# Fitting a minibinder to a DUF1033 protein

The binder covers a surface of mixed character on a DUF1033 domain-containing protein from Bacillales: an aromatic patch, a cysteine-bearing helical turn and a run of aspartates. All structures and effects on binding here come from computation, not experiment.

Target: MYTIIYMKADYEPWWKFEGWEAFIQTNETFETEEQFESALQTKLQHFRLTYDNEETKEGGFWAFWSEDESVFCEACDDDVQIYHGIIALKSEK

Starting binder: QSVEEKLREIQETAKNRKEVFYGLLKVLAKEAKKLFKEYGFSEEQRKYLKYERRRLFREEIGEYEEGDSVEDVYYKVMDEFKEAIKEYKKEN

Here is the predicted structure of the unmutated complex.
């Protein structure tokens, strides 16, 4: 089983801090590698057209952001950057 | 409460990287606000410098591992941020 997660949080998706699942916006599953790879490339292409900033990490993590998109963080008493995170997972199941 | 006391509290009480992450963000933000007030930066100038501070923080905290010095991360980020302010003022 193959999975693509889109999450929106005030940290990059590779942190996966406790409670990160609450920030999931979409969770898409695919039966075949071909369906998964096609969907992943389409989503990444769309995000690259939408956001000027991108960072990647090994293990299927992408972070996209716009400098002007921030949110007030009460725990920080300040504004923090919003990240649009993509996680690509290949399950052995 | 002094910066050093706040950093020691984070070091001693944080259970995981998440608590260190947000604890440092709060201390950095508070100290940055003092600098912004001292220099009298406009809202637009503060917006630019806040983004630079966040970038510097992400570079340093990305290498943080359990047991590492919280204080070392703070001062490295803050020293680089103060340098960024100096360079910014030269141009503006």
């Amino acid at each position: 089983m193959y999975t693509i997660i889109y999450m929106k949080a005030d940290y990059e998706p590779w942190w996966k801090f406790e409670g990160w699942e609450a920030f999931i916006q979409t969770n898409e599953t695919f039966e075949t590698e071909e369906q998964f790879e096609s969907a992943l490339q389409t989503k990444l292409q769309h995000f690259r057209l939408t956001y000027d900033n991108e960072e990647t990490k090994e293990g299927g993590f992408w972070a996209f952001w716009s400098e002007d998109e921030s949110v007030f963080c009460e725990a920080c008493d300040d504004d923090v950057q919003i990240y649009h995170g993509i996680i690509a997972l290949k399950s052995e199941k | 409460q002094s910066v050093e006391e706040k950093l020691r509290e984070i070091q001693e009480t944080a259970k995981n990287r998440k608590e260190v992450f947000y604890g440092l963000l709060k201390v950095l933000a508070k100290e940055a606000k003092k600098l912004f007030k001292e220099y009298g930066f406009s809202e637009e100038q503060r917006k630019y410098l806040k983004y630079e501070r966040r970038r510097l923080f992400r570079e340093e905290i990305g290498e943080y591992e359990e047991g590492d010095s919280v204080e070392d991360v703070y001062y490295k980020v803050m020293d680089e941020f103060k340098e960024a302010i100096k360079e910014y003022k030269k141009e503006n």

The binder makes contact mainly through its second and third helices. Each mutant is built on, and compared with, the best design so far, called the reference.

## The aromatic patch

Binder K18, on helix 2, rests against target F17 and hydrogen-bonds to the backbone of target E18. What does reversing its charge with K18E do? The swap is predicted to be tolerated, and the reference stays. Glutamate keeps the F17 contact without the hydrogen bond, suggesting that this bond is dispensable.

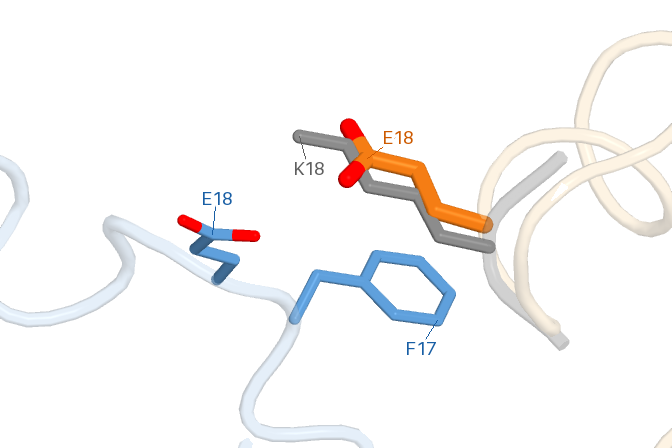
K18E beside target F17 and E18, with the old side chain gray, the new one orange and target residues blue. Only one of the repeated predictions is pictured each time, with dashes for its possible hydrogen bonds; a bond that most other predictions lack is treated as absent in the text.

What if the same lysine becomes hydrophobic, through K18I? The modelled interface deteriorates sharply. Isoleucine still meets target F17, but binder R17 replaces binder Y22 against that ring. The site may prefer a flexible, polar side chain to a branched one.

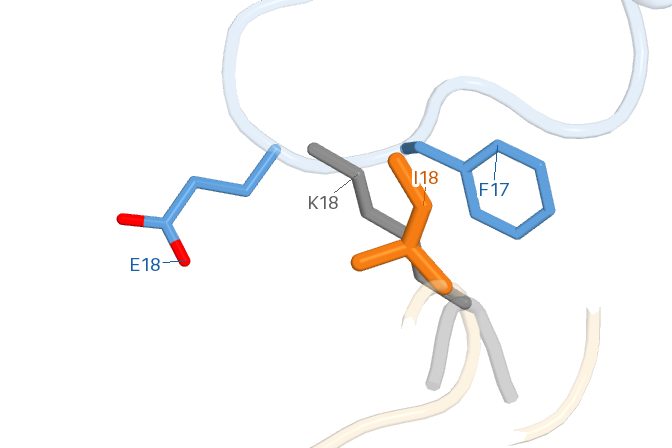
K18I beside target F17 and E18.

On helix 3, binder I61 leans on target W15. How does the smaller I61A fare? It is predicted to bind far worse. Alanine hardly reaches the tryptophan, so the likely cost is lost hydrophobic packing.

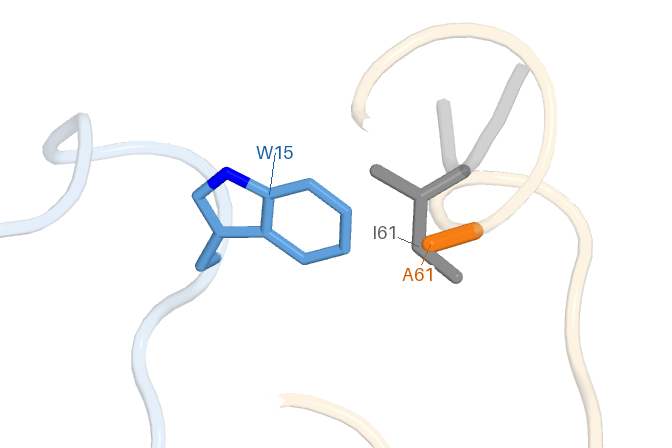
I61A next to target W15.

## The helical turn and the outer contacts

Binder A29, on helix 2, lies against target D78. What follows from enlarging it with A29Y? The modelled interface improves, and this mutant becomes the reference. Tyrosine reaches target C76 and V80, plausibly covering nonpolar surface that alanine cannot, while binder K37 gains a salt bridge to target D77.

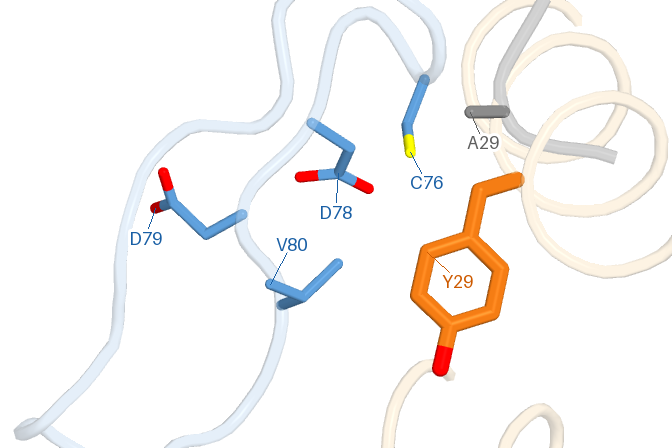
A29Y among target C76, D78, D79 and V80.

Binder N16, in a loop, grazes target E18, and binder R58, on helix 3, forms a salt bridge with target E12. What about N16Y with R58L? The pair is computed to be unfavorable. Tyrosine settles against target E18 and leucine against target W15, perhaps too little to repay the lost salt bridge.

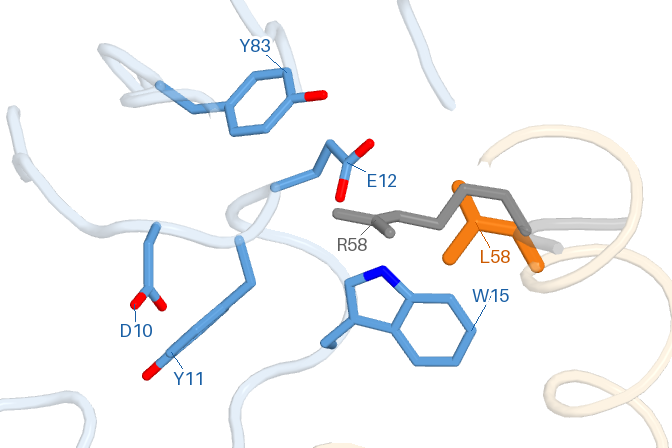
R58L with target D10, Y11, E12, W15 and Y83.

Binder K30, on helix 2, shares a backbone hydrogen bond with target C76, while G62, on helix 3, skims target W15. Where do K30Y and G62R lead? Together they are expected to hurt. Tyrosine hydrogen-bonds to target D77, and arginine pairs with target E55. However, the binder shifts and its Y29 leaves target C76, so the new contacts may come at the expense of the existing fit.

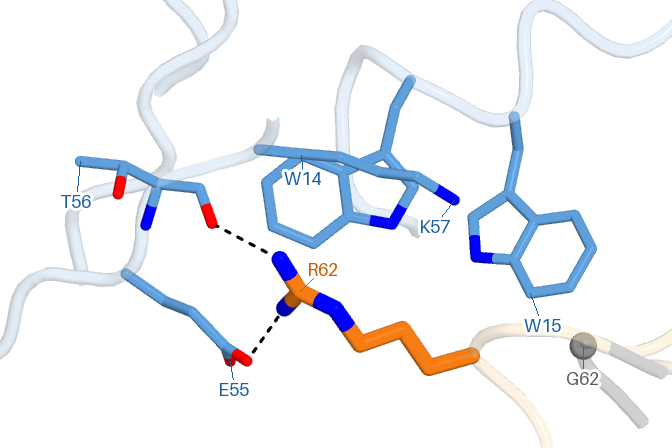
G62R with target W14, W15, E55, T56 and K57.

Binder K33, on helix 2, hydrogen-bonds to the backbone of target D77. What happens when K33H joins N16H, at the loop position near target E18? This mutant is predicted to bind worse. Binder H16 finds no lasting partner, H33 only brushes D77, and binder K37 loses its salt bridge there. A looser hold on that aspartate is a plausible cause.

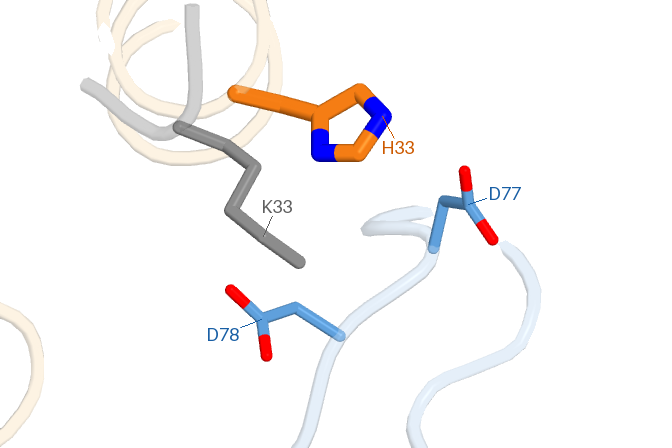
K33H near target D77 and D78.

Along helix 2, binder K26 touches target A75 and C76, and Y29 covers target C76 and V80. How do K26R and Y29I compare? They are predicted to be advantageous, and both enter the reference. Arginine keeps the A75 contact, and isoleucine meets target C76 and D78. Binder K30 now lies against C76 and hydrogen-bonds to the A75 backbone. The helix may sit more snugly on the turn, though neither swap can take sole credit.

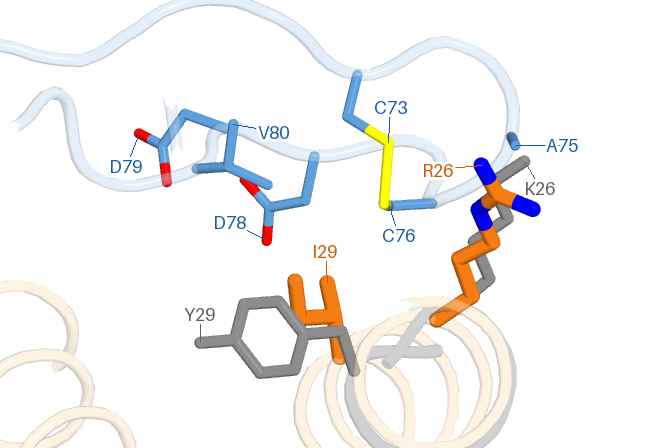
Y29I and K26R with target C73, A75, C76, D78, D79 and V80.

Binder Y22, on helix 2, hydrogen-bonds to target D10 and touches F17; binder Y51, on helix 3, rests on target E67. What comes of Y22F with Y51S? The modelled interface is about as good as before, and the reference stands. Phenylalanine contacts target D10, Y11 and F17, while serine scarcely reaches E67. Neither the hydroxyl at 22 nor the ring at 51 seems essential, although opposing effects could cancel.

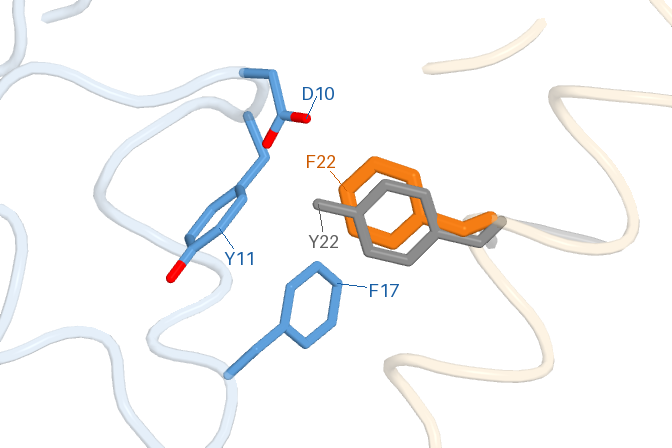
Y22F beside target D10, Y11 and F17.

## Where the turn meets the aspartates

Binder K33 now bonds to both the backbone and the carboxylate of target D77, and touches target D78. Does K33R, which keeps the charge, change anything? It is computed to be unfavorable. Arginine makes the same contacts, so these do not explain the result. Losses elsewhere, including the bond from binder K30 to target A75, may contribute.

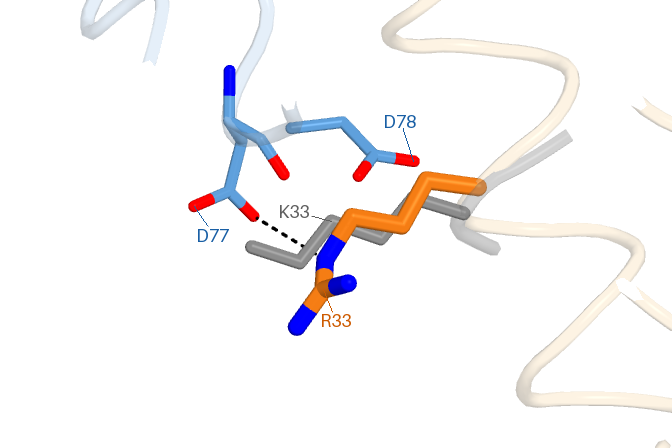
K33R near target D77 and D78.

Binder L25, on helix 2, is at the limit of contact with target V80, while I29 spans target C76 and D78. What do L25Q and I29A do together? The modelled interface deteriorates. Glutamine picks up C76, but alanine retains only D78, and binder R26 and K30 lose contacts with the turn. Glutamine apparently cannot stand in for isoleucine's packing.

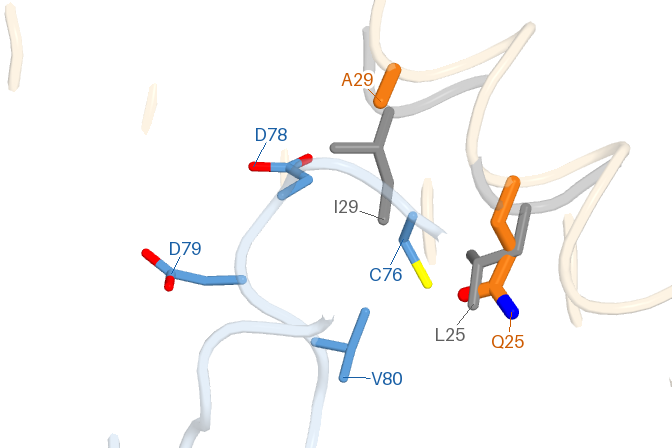
I29A and L25Q with target C76, D78, D79 and V80.

On helix 3, binder K50 forms salt bridges with target D78 and D79, and its neighbor Y51 touches target E67. What if K50L and Y51R move the positive charge along by one position? The combination is predicted to be severely damaging. Arginine pairs with E67, but leucine has no stable partner. Where the charge sits probably matters more than its mere presence.

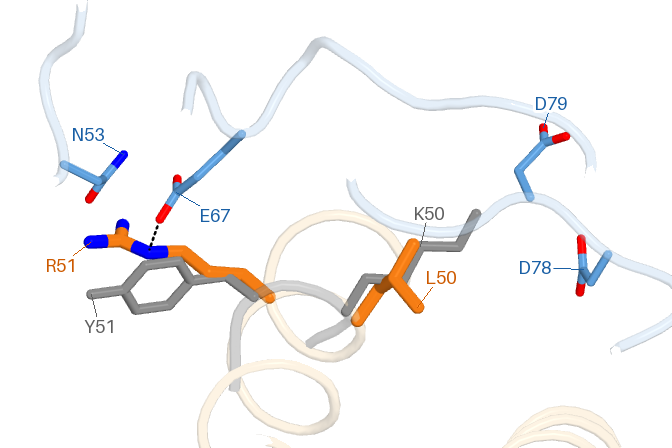
Y51R and K50L with target N53, E67, D78 and D79.

Binder I29 sits against target C76 and D78, so how does its isomer behave in I29L? The swap is expected to hurt. Leucine touches D78 but misses C76, and binder R26 and K30 lose contacts with target A75. Since size and hydrophobicity hardly change, side-chain shape is the likely reason.

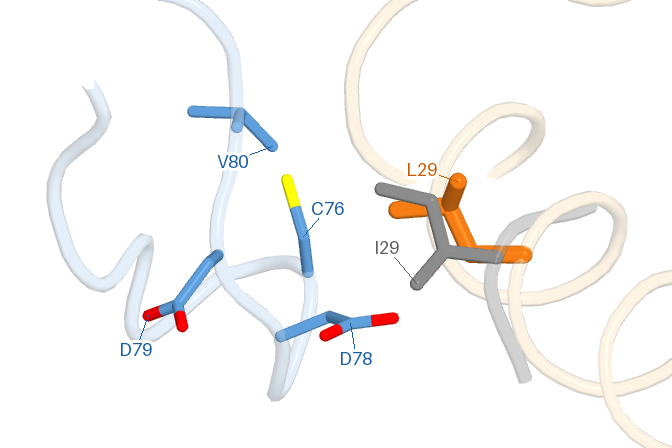
I29L among target C76, D78, D79 and V80.

What happens when I29A trims that isoleucine and K18E replaces the lysine lying on target F17? This mutant is predicted to bind much worse. Glutamate still meets F17 and alanine meets target D78, but binder positions 29 and 30 lose their packing against target C76. Because K18E alone is tolerated in the starting model, suspicion falls on I29A, though the swaps may compound each other.

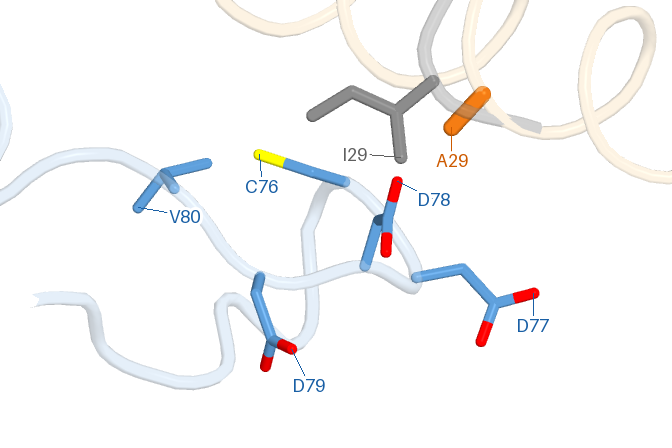
I29A with target C76, D77, D78, D79 and V80.

Binder R26 rests on target A75, while K30 bonds to that residue's backbone and touches target C76. What is the effect of R26A with K30Y? The result is computed to be unfavorable. Alanine makes only glancing contact and tyrosine none that persists, which probably loosens the grip on the turn.

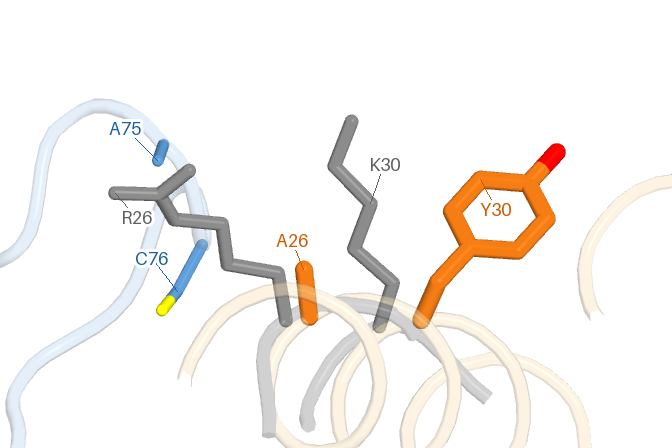
R26A and K30Y beside target A75 and C76.

And what of K50Y, which puts a ring in place of the lysine paired with target D78 and D79? The modelled interface deteriorates greatly. Tyrosine hydrogen-bonds to the D79 backbone but cannot form salt bridges. As with the mutant carrying K50L, this points to a need for positive charge here.

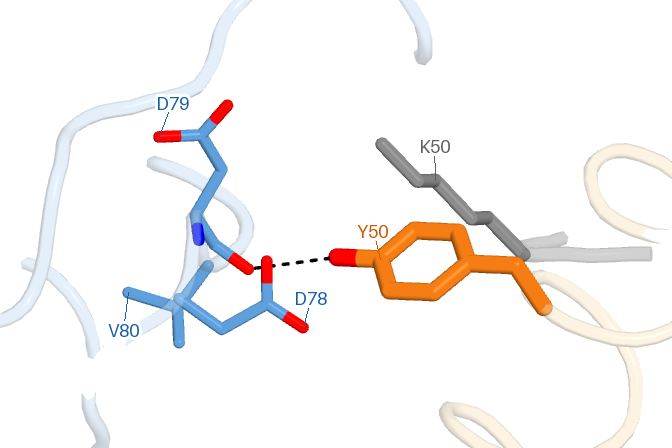
K50Y near target D78, D79 and V80.

## The whole interface

The best design carries K26R and A29I, the latter reached by way of tyrosine, and is predicted to bind far better than the starting binder.

Final binder: QSVEEKLREIQETAKNRKEVFYGLLRVLIKEAKKLFKEYGFSEEQRKYLKYERRRLFREEIGEYEEGDSVEDVYYKVMDEFKEAIKEYKKEN

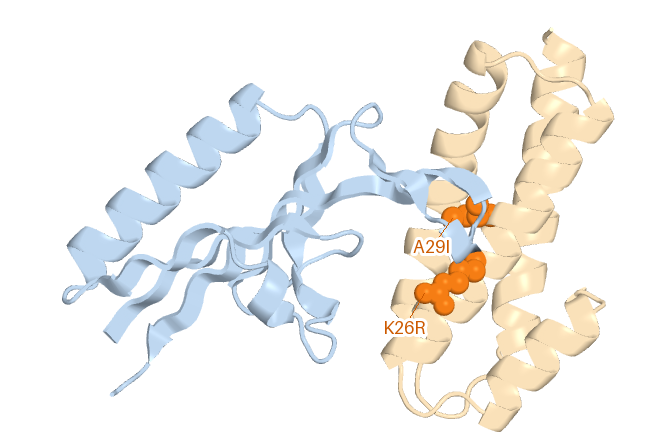
The final complex, with the target pale blue, the binder pale orange and side chains that differ from the start as orange spheres.

At the aromatic patch, the predictions favor hydrophobic bulk: binder I61 on target W15, alongside binder F21, which is never varied. Position 18 accepts lysine or, in the starting design, glutamate. At the turn, they favor a side chain at 29 that reaches target C76, with isoleucine doing best in the company of binder R26 and K30. At the aspartates, they favor lysines, with binder K33 facing target D77 and binder K50 facing target D78 and D79.

The predictions argue against isoleucine at 18, alanine or leucine at 29, arginine at 33, a neutral residue at 50 and alanine at 61. They also caution against gaining contacts at the edge while disturbing the fit around target C76.